# Designing a minibinder against a DUF3764 protein

A lone arginine stands among the methionines, leucines and acidic residues of one surface patch on the target, a DUF3764 domain-containing protein from Pseudomonadota. All structures and outcomes here are computed predictions, untested in the laboratory.

Target sequence: MKLIMNFEVSKGYETWKKAFLANEPMRQRHNINLLAYGHADDNENNVYSVIEIPAMEVMQDMLKDPDMVTLRENAGVILETQSMIKLVE

Starting binder, a helical chain of 88 residues: SELLERFLRIFRREREELRETASEDQREKFDEVLDELEEILRGSPYLQEYLERIREEGSEEEVERAMERAAESLIRSQLQVIRLMANQ

Here is the predicted structure of the unmutated complex.
């Protein structure tokens, strides 16, 4: 299934991108495919990513991983702005 | 460890606060998921490494705030997933 992730960042897009791309081992541990990422054309701090996961439980398990806490905090993700949209094809 | 028990006290406080933002029909699932998460955190070597690193890098106040942000992040992420799973 495919999810659209959206959030704002407080430490700049390049700081987020560096942390996000370095997180590939975490994604592979949880069978997560990165399909796309970027920021809104008109707002460098408004970030989107598209991921593919085997089931919603995979996302639940990954989000229980304490490494994800560190990664989001270091990347500057503003927690209250986070959203997830499940895509139906 | 003392760091872990400190974090878990903060986690339980943040959990109770964020539970109030969950809809009434989702609170039972919230409690179930967060009970499981707390057990995972209690046994996690990764959390212990994280806690030791922030203690080495910060003042007591900075450590406290980092623990609060970490706890809130974990709980809010689970609440978002619970909401998505309820809409399946």
């Amino acid at each position: 299934m495919k999810l659209i992730m959206n959030f704002e960042v407080s430490k700049g897009y390049e700081t987020w991108k560096k942390a996000f791309l370095a997180n590939e081992p975490m994604r592979q541990r949880h069978n997560i495919n990165l399909l796309a990422y970027g920021h809104a054309d008109d707002n460098e701090n408004n970030v989107y990513s598209v991921i593919e996961i085997p089931a919603m439980e995979v996302m639940q398990d990954m989000l229980k991983d304490p490494d994800m806490v560190t990664l989001r905090e270091n990347a500057g993700v503003i927690l209250e702005t986070q959203s997830m949209i499940k895509l139906v094809e | 460890s003392e760091l872990l028990e400190r974090f878990l006290r903060i986690f339980r406080r943040e959990r109770e606060e964020l539970r109030e933002t969950a809809s009434e029909d989702q609170r039972e699932k919230f409690d179930e998921v967060l009970d499981e998460l707390e057990e995972i955190l209690r046994g996690s070597p990764y959390l212990q490494e994280y806690l030791e690193r922030i203690r080495e890098e910060g003042s007591e106040e900075e450590v406290e705030r980092a623990m609060e942000r970490a706890a809130e992040s974990l709980i809010r992420s689970q609440l978002q997933v619970i909401r998505l799973m309820a809409n399946q």

Changes are always made in the binder. Each mutant is compared with the parent sequence, meaning the best design so far, and replaces it only by ranking better. The starting binder has no reliable placement on the target.

## Helix 4 and its neighbours

What do Y46H in helix 3 and Q78K and L84Y in helix 4 do? The mutant ranks worse and is dropped. Neither it nor the parent sequence docks convincingly, so no contact explains the difference.

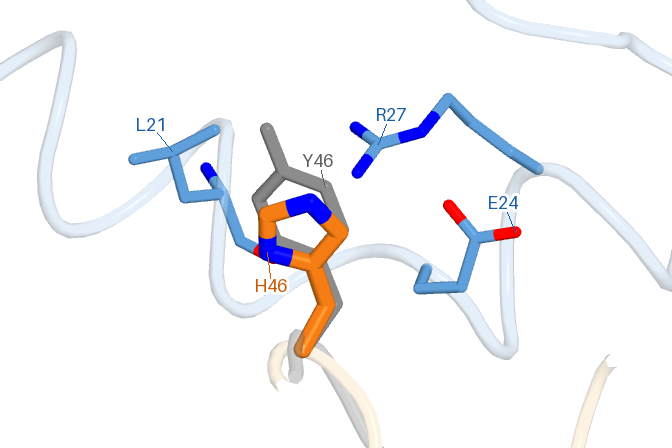
Y46H near target Leu21, Glu24 and Arg27, with the old binder laid onto the new pose (old side chain gray, new one orange, target residues blue). Here and below, any dashes link polar atoms that lie close in one sampled model; the text follows the consensus of the predictions, so the two can differ.

How does L37R in helix 2 fare with S73Y in helix 4? The pair is predicted to be deleterious. It adds a charge and a bulky ring, but with the placement still uncertain, the cause is unknown.

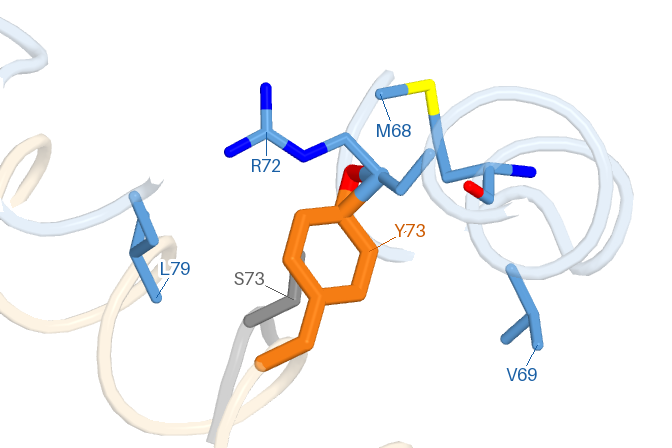
S73Y with target Met68, Val69, Arg72 and Leu79.

What about A66K and S77D, both in helix 4? Computed binding goes up, and both are carried forward. The binder now has a defined position, where Asp77 rests against target Leu63 and forms a salt bridge with target Arg72. Lys66 makes no lasting contact. Pairing opposite charges plausibly anchors the helix, although neither change is tested alone.

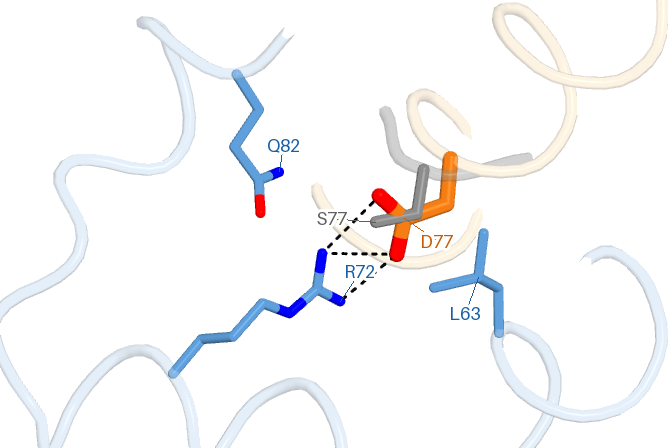
S77D with target Leu63, Arg72 and Gln82.

What follows from L74F and M85L on the same helix? The mutant ranks far worse. In the parent sequence, Leu74 lies against target Val69, and Met85 against target Met56 and Glu57; now the placement is uncertain. Both replacements are hydrophobic, so shape may matter at one or both positions.

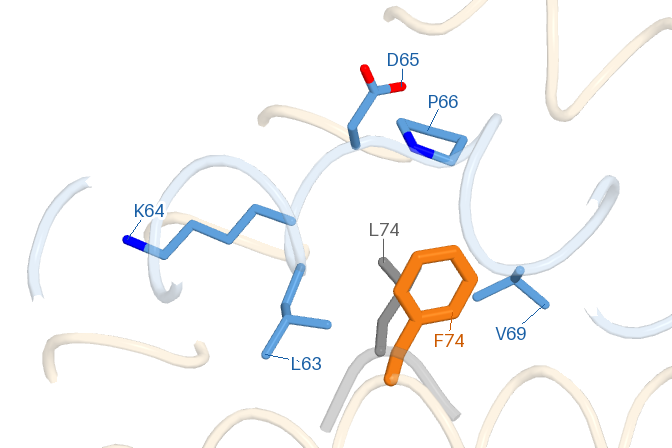
L74F with target Leu63, Lys64, Pro66 and Val69.

How do Q78F and L84I affect helix 4? They are predicted to weaken binding greatly, and docking becomes unreliable. Gln78 normally touches target Lys64 and hydrogen-bonds to the backbone of target Gln60, a bond phenylalanine cannot make. Leu84 meets target Met56 and Met84, which isoleucine's different branching may fit less well.

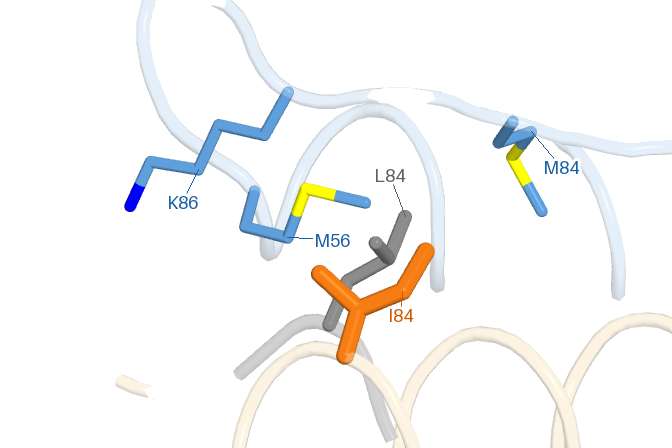
L84I laid onto the parent pose, with target Met56, Met84 and Lys86.

What happens with L47I in helix 3 and D77A in helix 4? Computed binding goes down sharply, and no clear pose remains. Alanine cannot form Asp77's salt bridge with target Arg72, while isoleucine reshapes the side chain that meets target Pro66. Either could be responsible.

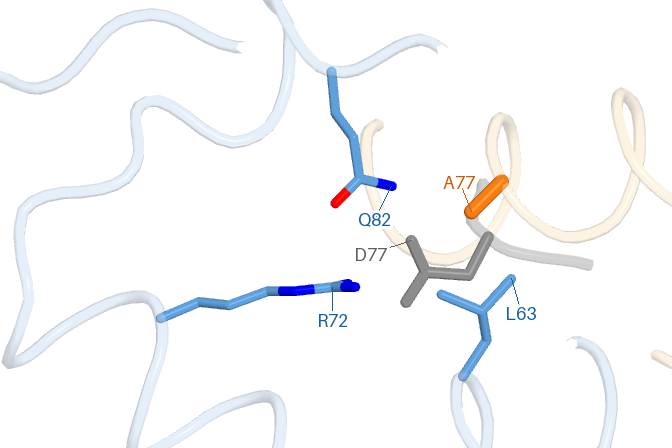
D77A with target Leu63, Arg72 and Gln82.

## Helices 2 and 3 along the target's helical edge

Where do L34M in helix 2 and Y46E in helix 3 leave the design? It ranks far worse and no longer docks reliably. Leu34 has no persistent target partner, but Tyr46 leans on target Asp67, which might repel a glutamate.

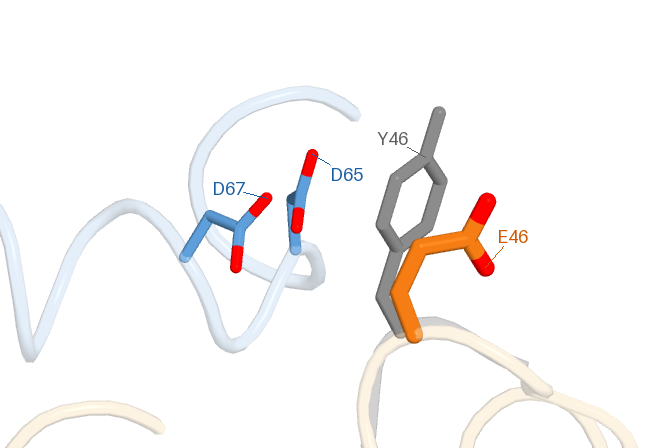
Y46E laid onto the parent pose, with target Asp65 and Asp67.

What does L47Y do alongside A70E and Q80R in helix 4? The combination is predicted to be strongly deleterious, leaving the pose in doubt. In the parent sequence, Leu47 meets target Pro66 and Ala70 grazes target Val69. Gln80 hydrogen-bonds to the backbone of target Gln82 and touches target Met84. Every replacement is larger, so crowding is possible.

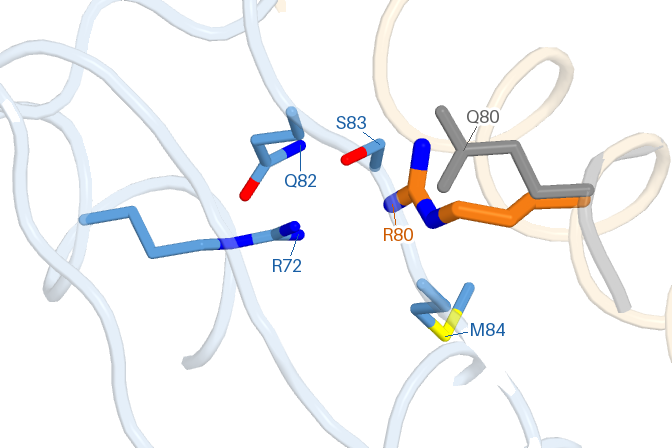
Q80R laid onto the parent pose, with target Arg72, Gln82, Ser83 and Met84.

And E36L and L37E in helix 2, with Q88L at the chain's end? Computed binding falls steeply, with no dependable placement. Glu36 forms a salt bridge with target Lys64 while Leu37 lies against it, so exchanging them may misplace both charge and hydrophobic surface. Replacing Gln88, which touches target Lys86, could also contribute.

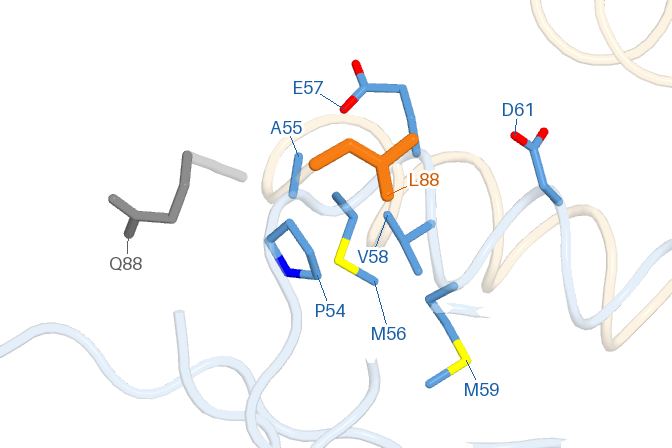
Q88L laid onto the parent pose, with target residues including Met56, Glu57 and Met59.

## The middle of helix 4

What comes of L74R with Q78S? The mutant ranks far worse, and its position is unresolved. Arginine brings charge to where Leu74 meets the target's nonpolar Val69, and serine may be too short to keep Gln78's bond to the backbone of target Gln60.

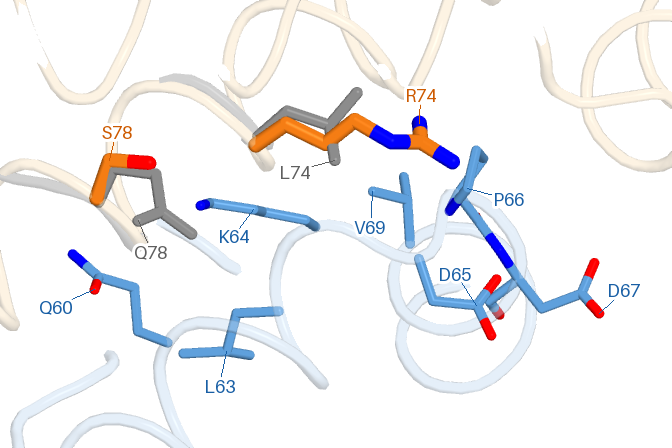
L74R and Q78S laid onto the parent pose, with target Gln60, Lys64 and Val69.

How does the design respond to L74I and D77N? Binding is predicted to weaken greatly, and docking is again uncertain. Asparagine resembles aspartate in size but lacks the charge for a salt bridge with target Arg72. That suggests charge matters, though isoleucine may also fit poorly against target Val69.

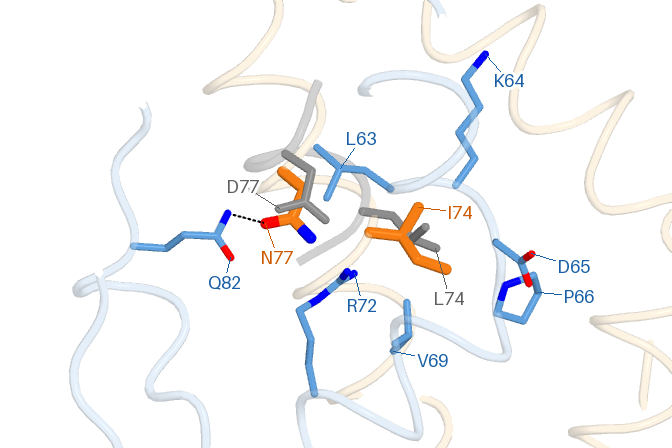
D77N and L74I with target Leu63, Val69, Arg72 and Gln82.

What is the effect of V33S in helix 2 with S73A? The pair is predicted to be beneficial and joins the parent sequence. Ser33 only brushes target Gln60 and Lys64, as valine does, and Ala73 keeps serine's contact with target Leu79. Elsewhere, binder Leu84 gains a backbone hydrogen bond to target Lys86. The helix may settle slightly differently, but the local contacts do not explain the gain.

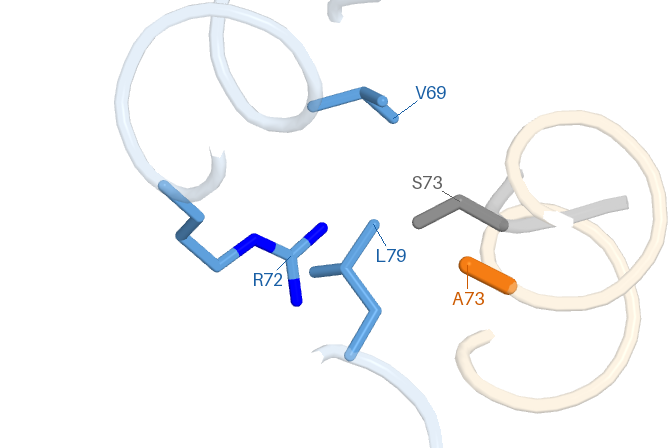
S73A with target Val69, Arg72 and Leu79.

What if S33V comes with D77S and V81P? Computed binding goes far down, and the defined pose is lost. Position 33 simply reverts. Serine removes the charge of Asp77, which pairs with target Arg72 and here also hydrogen-bonds to target Gln82. Proline may distort the helix where Val81 nestles among target Met56, Gln60 and Met84.

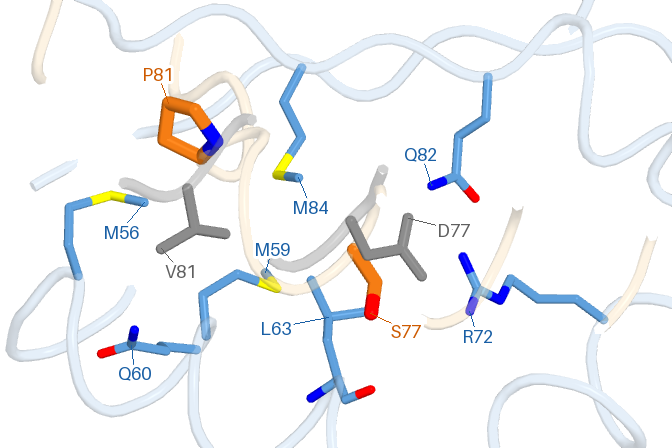
V81P and D77S laid onto the parent pose, with target Met56, Gln60, Arg72 and Met84.

## The polar rim and the binder's C-terminus

How do Y46A and Q78Y compare with the parent sequence? They rank far worse. Position 46 trades its contact with target Asp67 for a glancing one with Asp65. Tyr78 touches and hydrogen-bonds to target Gln60, but lacks glutamine's backbone bond and its contact with target Lys64. Binder Val81 gains target Met59, while binder Leu41, Ala73 and Leu74 lose target Pro66, Leu79 and Val69, respectively. The whole binder appears to shift.

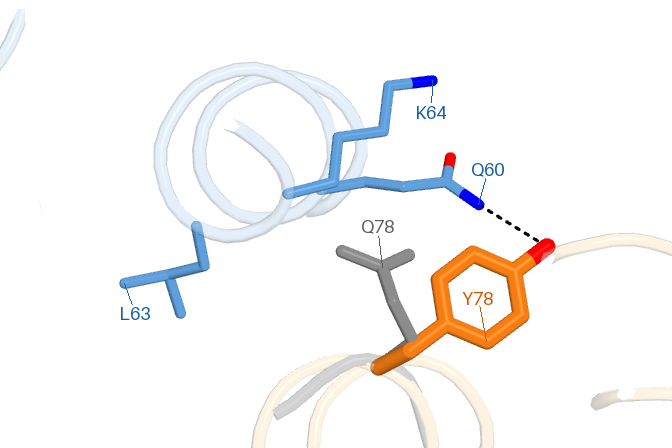
Q78Y with target Gln60, Leu63 and Lys64.

What do D77N, Q80A and Q88E do together? They are predicted to be highly deleterious, with no trustworthy placement. The charge facing target Arg72 disappears again, and alanine shortens a side chain that lies across target Ser83 and Met84. Both losses may matter. Gln88 only skims target Met1, Met56 and Lys86, so its part is unclear.

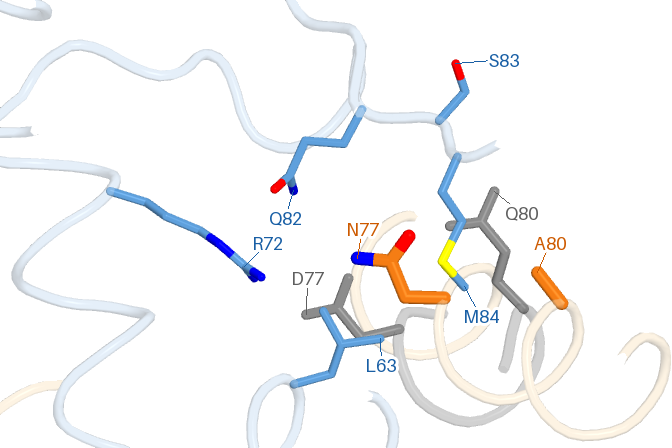
D77N and Q80A with target Arg72, Gln82, Ser83 and Met84.

What results from A22V in a loop, Y46S in helix 3 and E72A in helix 4? The mutant ranks far better and becomes the parent sequence. Ser46 hydrogen-bonds to target Asp67, which tyrosine merely rests against, while binder Gln80 loses contact with target Ser83. Binder positions 22 and 72 have no stable target partner before or after. A short hydroxyl side chain may suit the aspartate, but the gain belongs to the changes as a group.

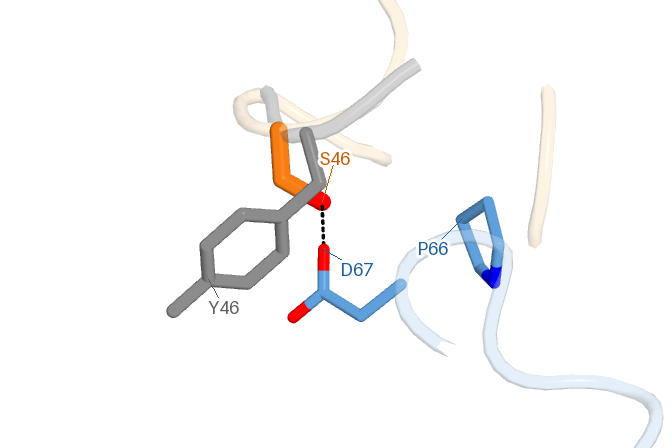
Y46S with target Pro66 and Asp67.

How do M85R and N87R fare at the end of helix 4? They are predicted to weaken binding. Arg85 keeps methionine's contacts with target Met56 and Glu57, adding a salt bridge to Glu57 and a hydrogen bond to target Gln60. Binder Ser33 and Gln78 also gain bonds to that glutamine, and position 87 remains unengaged. These contacts do not explain the decline, and extra polar bonds evidently do not guarantee a better rank.

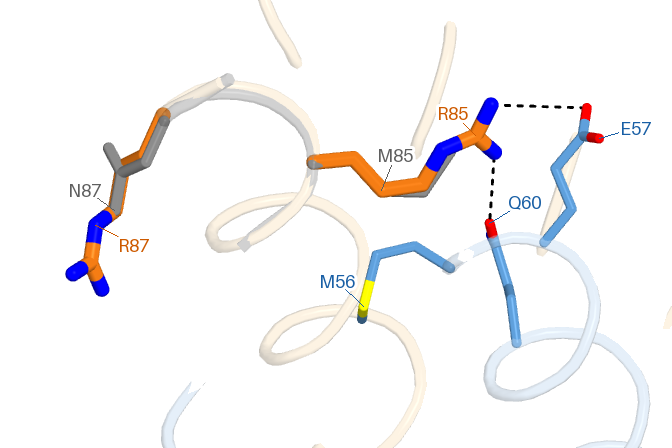
M85R and N87R with target Met56, Glu57 and Gln60.

What does Y50K in helix 3 do with A73S? The pair is predicted to be neutral, so the parent sequence stays. Lys50 replaces tyrosine's hydrogen bond to target Glu73 with a salt bridge, and also hydrogen-bonds to target Thr70. Ser73 still meets target Leu79. Binder Arg69 gains contact with target Glu80 and Asp77 bonds to target Gln82, but binder Val81 loses target Met84. Gains and losses may cancel.

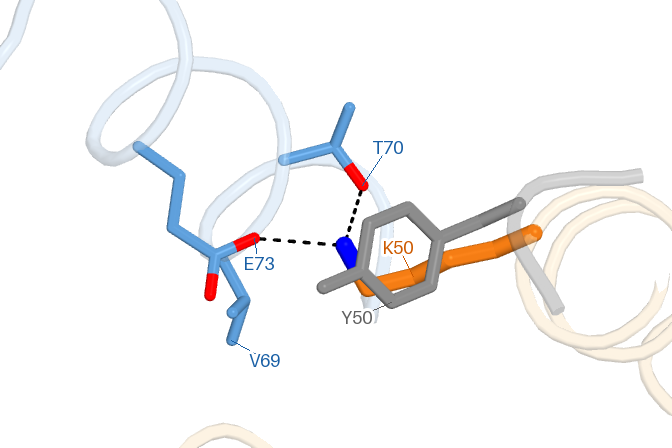
Y50K with target Val69, Thr70 and Glu73.

## The whole interface

The best design carries A22V, V33S, Y46S, A66K, E72A, S73A and S77D. It ranks far better than the start, and its interface is predicted with confidence.

Its sequence: SELLERFLRIFRREREELRETVSEDQREKFDESLDELEEILRGSPSLQEYLERIREEGSEEEVERKMERAAAALIRDQLQVIRLMANQ

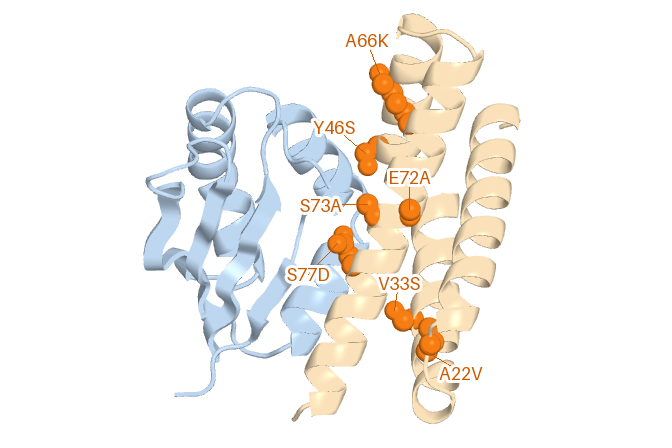
The final complex, with the target pale blue, the binder pale orange and side chains that differ from the start as orange spheres.

The predictions favor an aspartate at binder position 77, facing target Arg72 and Leu63. Nonpolar side chains flank it along helix 4: Ala73 on target Leu79, Leu74 on target Val69, Val81 and Leu84 on target Met56 and Met84, and Met85 on target Met56. Glutamines at 78 and 80 reach the target's backbone.

From the neighbouring helices, the favored design surrounds target Lys64 with Glu36, Leu37 and Ile40, covers target Pro66 with Leu41 and Leu47, and offers target Asp67 a small hydrogen-bond donor, Ser46. Position 50 supplies a polar partner for target Glu73, and appears to accept tyrosine or lysine.

Since every mutant combines changes, the cautions are inferences. The predictions favor avoiding a neutral residue at 77, aromatic rings at 78, an acid at 46, proline at 81, reshaped side chains at 74 and 84, and added arginines at the end of helix 4.